Designing a Minibinder Against an OB Domain, One Replacement at a Time

The target was an OB domain-containing protein from the replication protein A family, taken from bdelloid rotifers; replication protein A is best known for binding single-stranded DNA. The binder was a 93-residue helical minibinder. Its replacements were tried in turn, each on the best design so far, which I will call the parent.

Target sequence: MHSIIDVEGRVLRDFGISTGERNGNIWSRRDIHIDQDGTHLSMTLWNSQARSVDRNMVGLNIKVKNVKVSWYDGARNLITMANSQLSIV

Starting design: MKKKKSKKELKKEFKNILNELHEKYSPADPDFPDKADDFVKKELKKLFKKVGVSSKKVLKEVESIFFNAVINQALSEERDKAFEEMAKIILKD

Backbone model:
Amino acid sequence: MHSIIDVEGRVLRDFGISTGERNGNIWSRRDIHIDQDGTHLSMTLWNSQARSVDRNMVGLNIKVKNVKVSWYDGARNLITMANSQLSIV
Amino acid sequence: MKKKKSKKELKKEFKNILNELHEKYSPADPDFPDKADDFVKKELKKLFKKVGVSSKKVLKEVESIFFNAVINQALSEERDKAFEEMAKIILKD
């Protein structure tokens, strides 16, 4: 884990909340796509961040502090962490 | 014949497992929860064998704490608290 950044952009897609359970621990994830100054970015929201907006996020302008950059399958993906802070701006 | 390790040494082992997990798997992967859990369980079994701890109860407790930290993407203070709790459980046994 090497890059932690803040991002701000407009939500283009919201794939919805999915949930699962492992070892008695319930997890939630929500994938979204955002536009940051013409750049299309993929972001995975985990747990409290996934649940932080109780409606479809398309069209919202959001700011997310402390987002981890992760490469997966040849593409850059943004991942929320336990200390990430998502706000609608 | 239990091989004692210090709390500090155990935390280093946990950190090494976490680093390897992040090298192998991405939280962007839709299967990350399953892959991460399988990896954590495999590596903790190896560690318990290395340090001579055979308690299935202790292993299960530590697996749960570690997985929760991984899936929450815990960093810094939150990660360190999880590692501290895991080490205490192992050393208490």

In the starting model, the loop from Ser26 to Pro30 lay along the target's Arg29, Trp46, Ser70, Tyr72 and Ile79. Helix 2 brought Phe32 and Pro33 to the target's tryptophans, Trp27 and Trp46, and set Asp34, Asp37 and Asp38 around the target's Arg22. Helix 3 added Ser64, Phe67, Asn68, Ile71 and Asn72, and the loop after it reached the target's Lys68, Met81 and Ala82 through Gln73 and Leu75. All of this is computed: a structure prediction model supplied both the poses and the judgments of binding, and nothing was tested in the lab.

The first design combined serine 26 to histidine, isoleucine 71 to valine and leucine 75 to arginine. In the parent, Ser26 hydrogen-bonded to the target's Ser70 and lay against its Tyr72, Ile71 sat on the target's Trp27 and Trp46, and Leu75 covered the target's Met81. The trio was computed to be strongly unfavorable, and the parent stayed. The model no longer placed the binder with confidence, so there were no new contacts to read. A charged arginine is a poor match for a greasy methionine, which may have contributed, but three replacements came together and the blame cannot be divided.

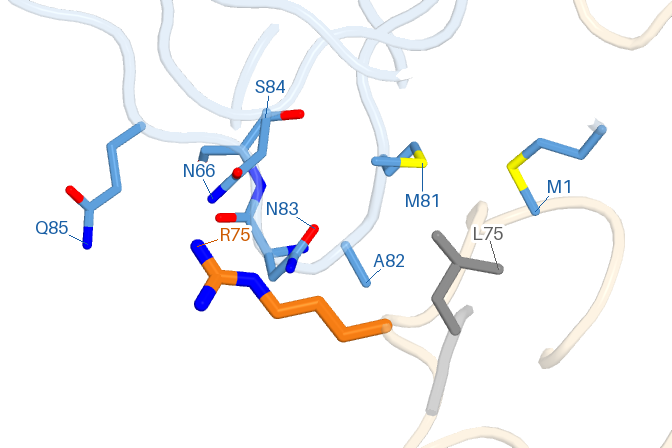
Leucine 75 to arginine, laid onto the starting design's pose, with the old side chain in gray, the new one in orange and target residues Met1, Asn66, Met81, Ala82, Asn83, Ser84 and Gln85 in blue. Each close-up shows one of several predicted models, with close polar atoms joined by dashes; only those that persist from model to model count as bonds in the text.

Next came a single replacement, glutamate 78 to lysine, at the start of the last helix. Glu78 only grazed the target's Ala82 and Asn83. Even so, the change was predicted to destabilize the complex severely, and it was dropped. Again the binder had no reliable placement, and such slight contacts do not explain so large a loss.

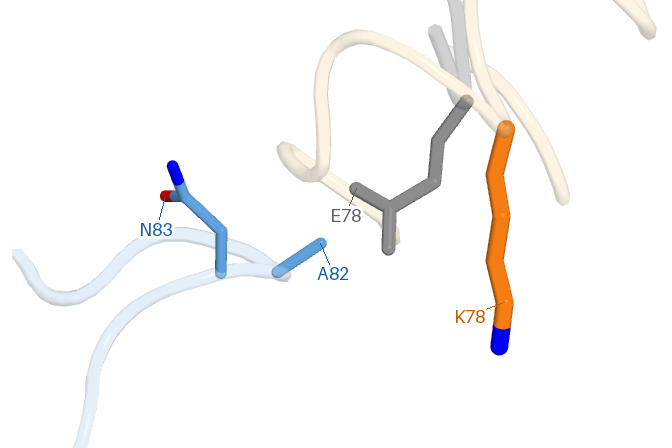
Glutamate 78 to lysine, laid onto the starting design's pose, near target residues Ala82 and Asn83.

The third design returned to the first loop with serine 26 to histidine, proline 27 to valine and proline 30 to isoleucine. Ser26 had the contacts already described; Pro27 hydrogen-bonded through its backbone to the target's Arg29 and rested on Trp46 and Ile79; Pro30 lay against the target's Tyr72. This was expected to be a much weaker binder, so the starting design remained the parent. The pose was lost once more. Replacing two rigid prolines may have loosened the loop, though the histidine could equally be at fault.

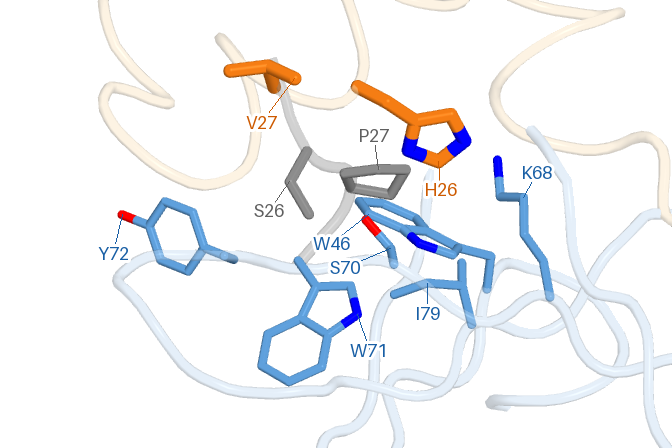
Proline 27 to valine and serine 26 to histidine, laid onto the starting design's pose, with target residues Trp46, Lys68, Ser70, Trp71, Tyr72 and Ile79.

Then asparagine 72 to glutamate, glutamine 73 to asparagine and glutamate 78 to aspartate were made together. Asn72 hydrogen-bonded to the target's Asn47 and, backbone to backbone, to its Ala82. Gln73 shared that backbone pairing with Ala82, hydrogen-bonded to the target's Lys68, and covered Trp46, Ile79, Thr80 and Met81. Predicted affinity decreased, and the parent was kept. Glu72 held on to Asn47, but both backbone pairings with Ala82 were gone, Asn73 touched only Met81, and Asp78 touched nothing steadily. Asparagine's shorter side chain probably could not cover what glutamine had, although the three changes cannot be separated.

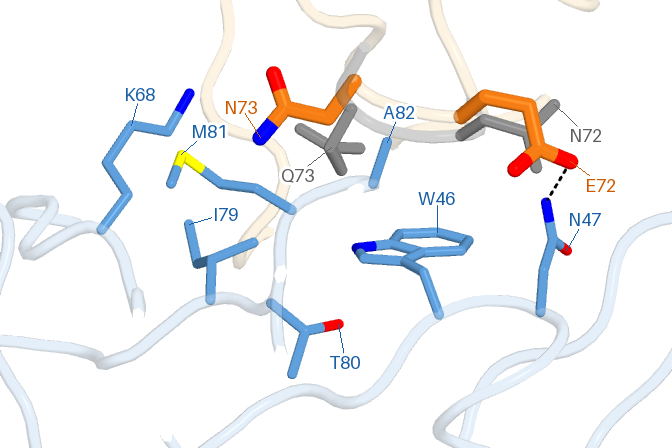
Glutamine 73 to asparagine and asparagine 72 to glutamate, with target residues Trp46, Asn47, Lys68, Ile79, Thr80, Met81 and Ala82.

Aspartate 29 to alanine followed, alone, in the first loop. Asp29 hydrogen-bonded through its backbone to the target's Arg29, and also bonded to and lay against the target's Tyr72. A large predicted loss resulted, and the replacement was not kept. No trustworthy pose survived. Alanine cannot make the side-chain hydrogen bond to Tyr72, which is a possible reason in this parent.

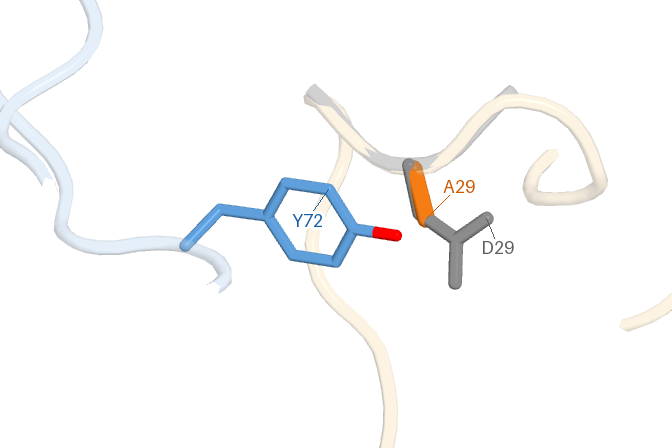
Aspartate 29 to alanine, beside target residue Tyr72.

The next design changed leucine 75 to tyrosine, in the loop after helix 3, where the leucine covered the target's Met81. It was expected to be a stronger binder, and it became the new parent. Tyr75 kept Met81 and added the target's Ile4, while Glu78 settled against the target's Ala82. The larger aromatic side chain probably covers more of this nonpolar patch.

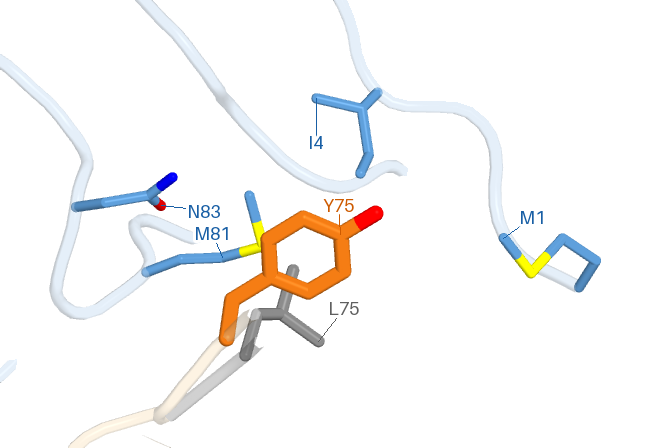
Leucine 75 to tyrosine, with target residues Met1, Ile4, Met81 and Asn83.

On that parent, histidine 22 to aspartate, aspartate 37 to phenylalanine and arginine 79 to glutamate were combined. His22, in helix 1, was only near the target's His2 and Lys68. Asp37, in helix 2, made a salt bridge to the target's Arg22 and a hydrogen bond to its Asn23. Arg79, in the last helix, had no steady contact. The set was predicted to stabilize the complex, and all three were carried forward. Phe37 now lay against Arg22 and Asn23, Asp22 stayed near His2, and Glu79 touched nothing. A flat aromatic ring can stack on an arginine, which may make up for the lost salt bridge, but the other two changes may have helped too.

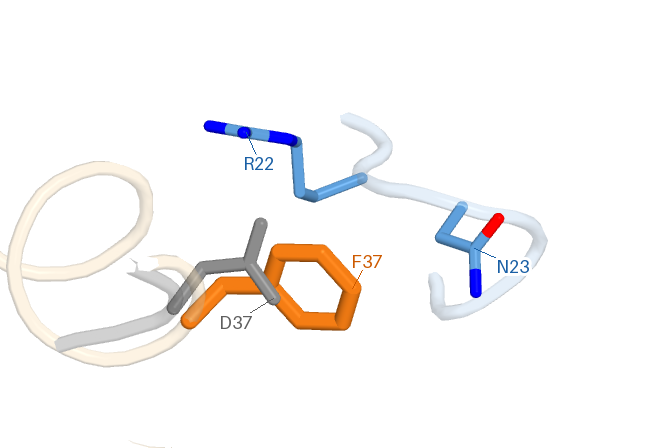
Aspartate 37 to phenylalanine, with target residues Arg22 and Asn23.

Alanine 28 to serine, aspartate 38 to glutamate and phenylalanine 67 to isoleucine came next. Ala28 hydrogen-bonded through its backbone to the target's Arg29 and rested on Tyr72 and Asn77; Asp38 paired with the target's Arg22; Phe67 lay against Arg22 and Asn25. The combination was computed to be highly unfavorable, leaving the parent in place. Ser28 and Glu38 kept their partners, but Ile67 lost Arg22, and Ser26 lost its bond to the target's Ser70. Isoleucine has no ring to lay on the arginine, a plausible but unisolated cause.

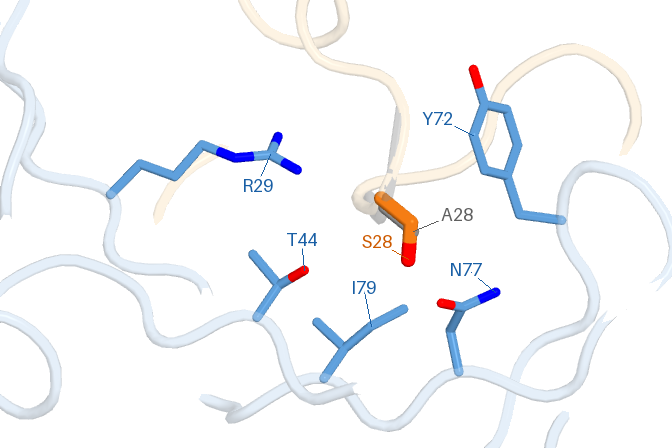
Alanine 28 to serine, with target residues Arg29, Thr44, Tyr72, Asn77 and Ile79.

Another pair joined aspartate 29 to asparagine with glutamate 78 to lysine. In this parent Asp29 held the target's Arg29 through its backbone and lay against Tyr72, while Glu78 rested on the target's Ala82. Predicted affinity decreased sharply, and neither replacement was kept. Asn29 repeated the old contacts and Lys78 merely brushed Ala82. That small difference does not account for the size of the drop.

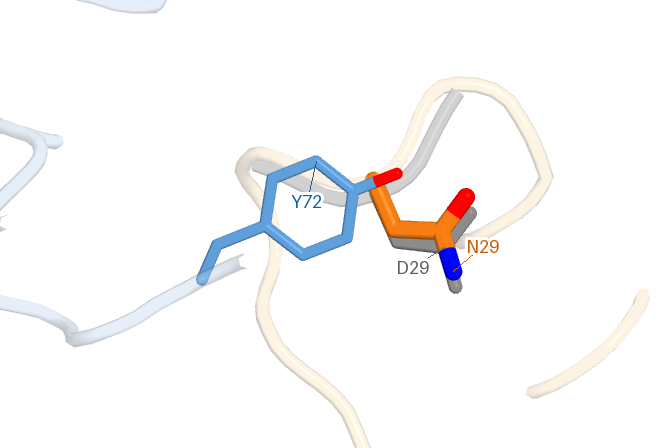
Aspartate 29 to asparagine, beside target residue Tyr72.

Proline 33 to glutamate, glutamate 63 to glutamine and tyrosine 75 to methionine were then tried together. Pro33 sat on the target's Trp27 and Trp46, Glu63 was just close to its Asn23, and Tyr75 covered Ile4 and Met81. The trio was predicted to destabilize the complex badly, and the parent stood. Glu33 actually gained a hydrogen bond to Trp27 and a salt bridge to the target's Arg29, but Met75 lost Ile4 and Phe67 lost Arg22. Placing a charge between two tryptophans may cost more than those new bonds return, though the methionine may share the blame.

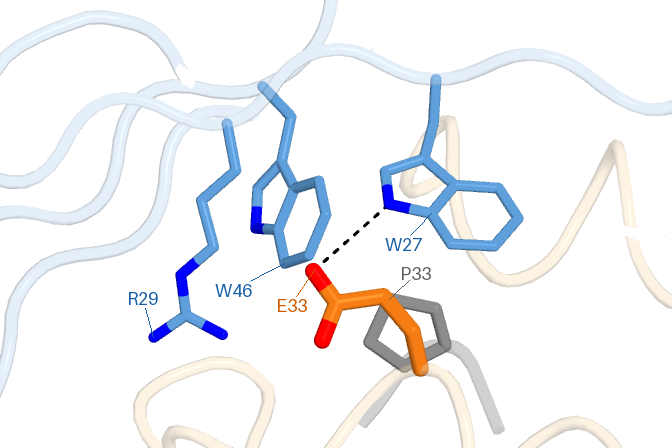
Proline 33 to glutamate, with target residues Trp27, Arg29 and Trp46.

Aspartate 29 to alanine was now repeated on the newer parent, where Asp29 touched the target's Arg29 through its backbone and lay against Tyr72. This time binding was predicted to be essentially unchanged, and the aspartate was retained. Ala29 made the same contacts, none of which needs a charged side chain. Why the same replacement had looked so harmful on the starting design, the contacts only partly suggest: the side-chain bond to Tyr72 was already absent here.

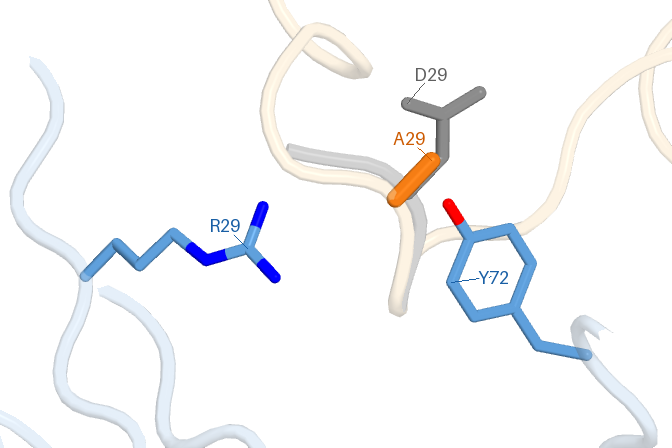
Aspartate 29 to alanine in the later parent, with target residues Arg29 and Tyr72.

A single change in helix 3 followed, isoleucine 71 to histidine, where the isoleucine rested on the target's Trp27 and Trp46. It was expected to be a far weaker binder and went no further. His71 gained hydrogen bonds to the target's Asn47 but lost Trp46. A polar ring is probably a poor substitute for a greasy side chain beside tryptophans.

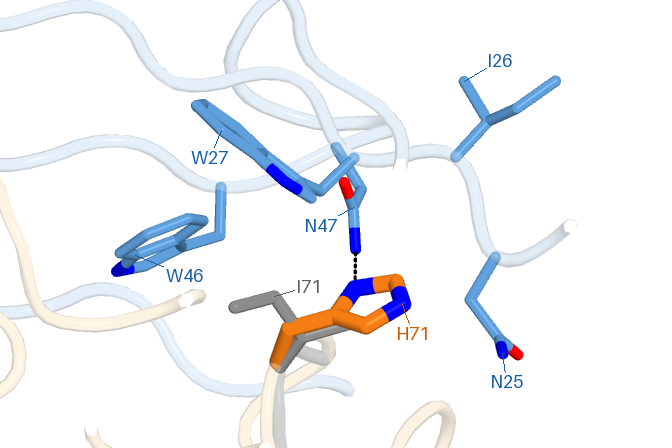
Isoleucine 71 to histidine, with target residues Asn25, Ile26, Trp27, Trp46 and Asn47.

Proline 27 to alanine was paired with lysine 41 to glutamate. Pro27 covered the target's Trp46 and Ile79, and Lys41, in helix 2, had no steady contact. The pair brought a predicted gain and became the new parent. Ala27 kept both neighbors and hydrogen-bonded through its backbone to the target's Arg29; Glu41 touched nothing steadily, and Ile71 lost Trp27. The added backbone bond may have helped, but the effect of Glu41 cannot be ruled out.

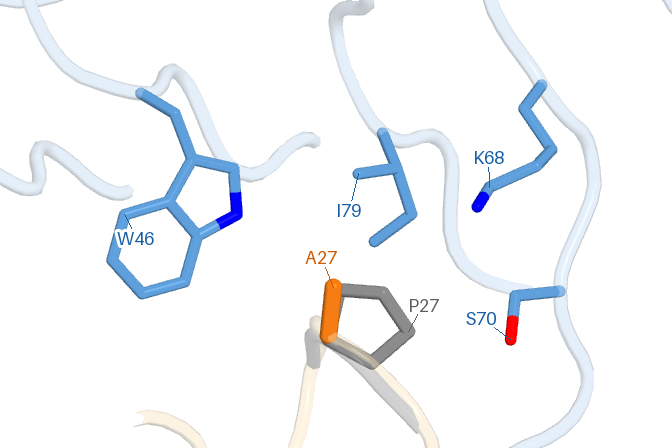
Proline 27 to alanine, with target residues Trp46, Lys68, Ser70 and Ile79.

Three leucines arrived at once: aspartate 22, alanine 27 and glutamine 73 were each replaced. Asp22 was near the target's His2, Ala27 had the contacts just described, and Gln73 bonded to Lys68, covered Ile79, Thr80 and Met81, and paired by backbone with Ala82. The result was computed to be strongly unfavorable, and the parent was unchanged. Leu73 kept little more than a brush with Ala82, Leu27 lost its packing on Trp46, and Ser26, Phe32 and Asn68 each lost a contact. Leucine cannot hydrogen-bond to Lys68 through its side chain, a likely part of the loss.

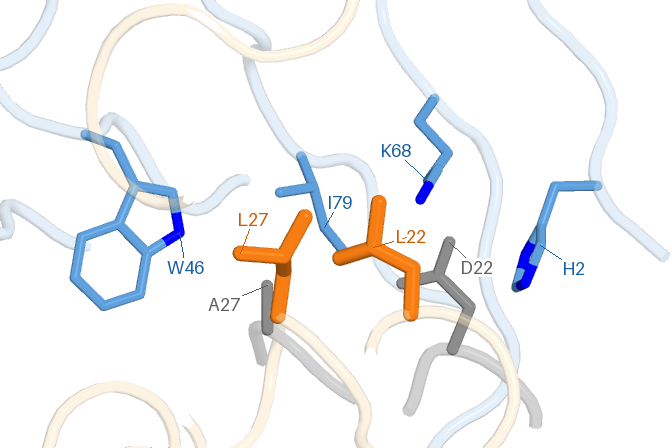
Alanine 27 to leucine and aspartate 22 to leucine, with target residues His2, Trp46, Lys68 and Ile79.

Glutamate 78 to tyrosine was tested alone; the glutamate rested on the target's Ala82. The replacement was predicted to destabilize the complex, and was set aside. Tyr78 touched both Ala82 and Asn83, so the contacts, if anything richer, do not explain the loss.

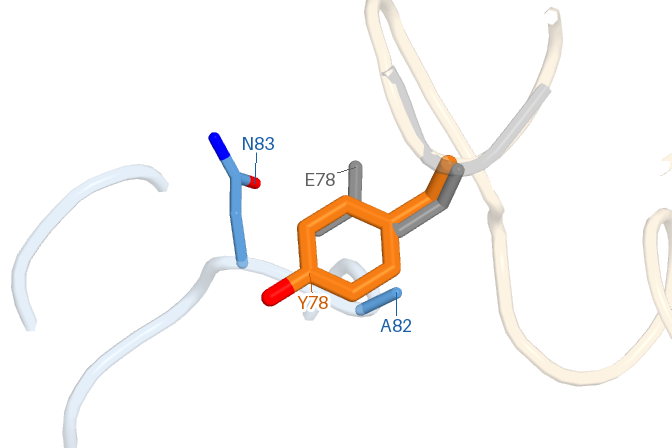
Glutamate 78 to tyrosine, with target residues Ala82 and Asn83.

Asparagine 72 to glutamine, also alone, lengthened a side chain that bonded to the target's Asn47 while its backbone paired with Ala82. It was expected to be a weaker binder, so asparagine stayed. Gln72 kept the backbone pairing but lost Asn47, even as Ile71 regained Trp27. The extra length probably misplaces the amide.

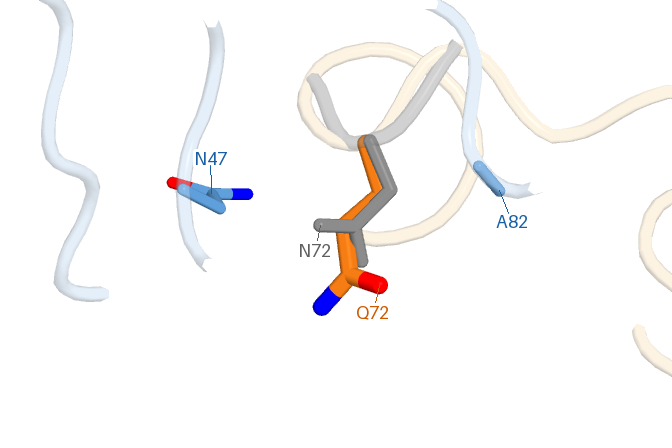
Asparagine 72 to glutamine, with target residues Asn47 and Ala82.

Proline 33 to tryptophan came with glutamate 63 to tyrosine. Pro33 lay on the target's Trp27 and Trp46, and Glu63 was only near Asn23. A large predicted loss followed, and both were discarded. The binder could not be placed reliably. Tryptophan may simply be too bulky there, though the tyrosine was changed at the same time.

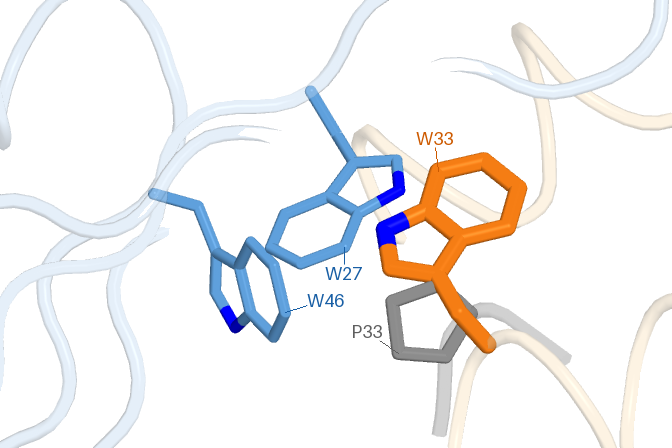
Proline 33 to tryptophan, with target residues Trp27 and Trp46.

Alanine 27 to leucine returned, now with phenylalanine 37 to tryptophan. Ala27 touched the target's Arg29, Trp46 and Ile79, and Phe37 lay against Arg22 and Asn23. Predicted affinity decreased greatly, and the parent held. Both new side chains kept those partners, yet Ser26 lost Ser70, Phe32 lost Trp46 and Phe67 lost Arg22. Added bulk may have disturbed the neighbors, but which residue did so is unresolved.

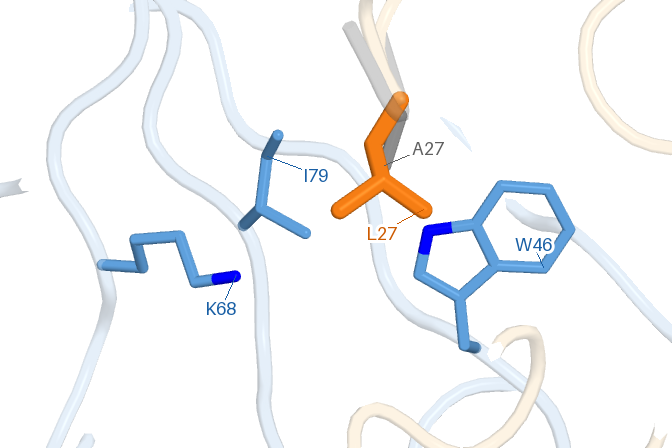
Alanine 27 to leucine, with target residues Trp46, Lys68 and Ile79.

The last design joined aspartate 22 to leucine with lysine 60 to tyrosine. Asp22 was close to the target's His2, and Lys60, in helix 3, was close to Asn23. The pair was computed to be unfavorable and was not adopted. Leu22 came near His2 and Lys68, Tyr60 had no steady contact, and Ile71 regained Trp27. These marginal shifts do not explain the loss.

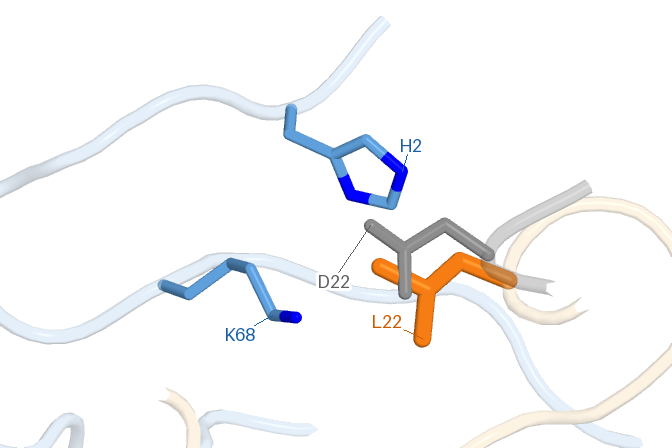
Aspartate 22 to leucine, with target residues His2 and Lys68.

The best design overall was therefore the parent formed when alanine 27 and glutamate 41 were added to tyrosine 75, aspartate 22, phenylalanine 37 and glutamate 79. It is predicted to bind far more strongly than the starting design, with a confidently modelled interface.

Final design: MKKKKSKKELKKEFKNILNELDEKYSAADPDFPDKAFDFVEKELKKLFKKVGVSSKKVLKEVESIFFNAVINQAYSEEEDKAFEEMAKIILKD

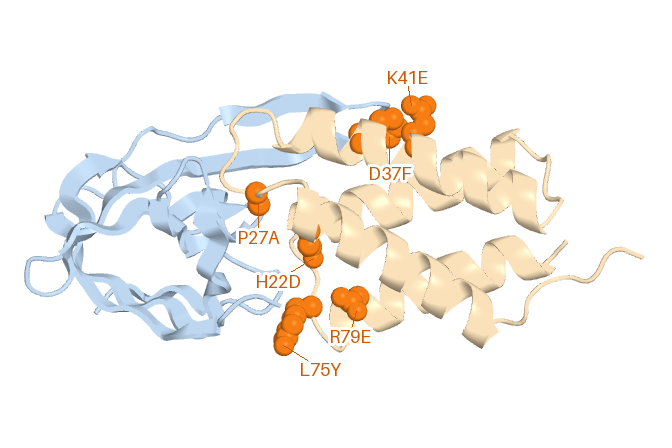
The whole final complex, with the target in pale blue, the binder in pale orange and the side chains that differ from the start as orange spheres.

What, then, do the predictions favor against this target? Around the target's Trp27 and Trp46, they favor compact, nonpolar side chains: isoleucine at 71, where histidine alone was costly, and proline at 33, where glutamate and tryptophan both failed in company with other changes. At 27, small alanine sat in a winning pair, while leucine appeared only in losing sets. Near the target's Arg22, Asp34 and Asp38 supply negative charge, and aromatic rings at 37 and 67 lie alongside; the support for phenylalanine at both positions comes from combined changes.

At the edge, a tyrosine at 75 suits the target's Ile4 and Met81, the clearest single gain. Asn72 and Gln73 should keep their side-chain bonds to the target's Asn47 and Lys68 along with their backbone pairing to Ala82; glutamine at 72 was worse by itself, and changes at 73 lost only in combinations. Glu78 is best left alone, since lysine and tyrosine each hurt singly, for reasons the contacts do not show. Position 29 depends on its surroundings: alanine was harmful in the starting design and neutral later. Above all, avoid putting charge or polarity against the tryptophans, and do not assume that an extra contact means a stronger predicted complex.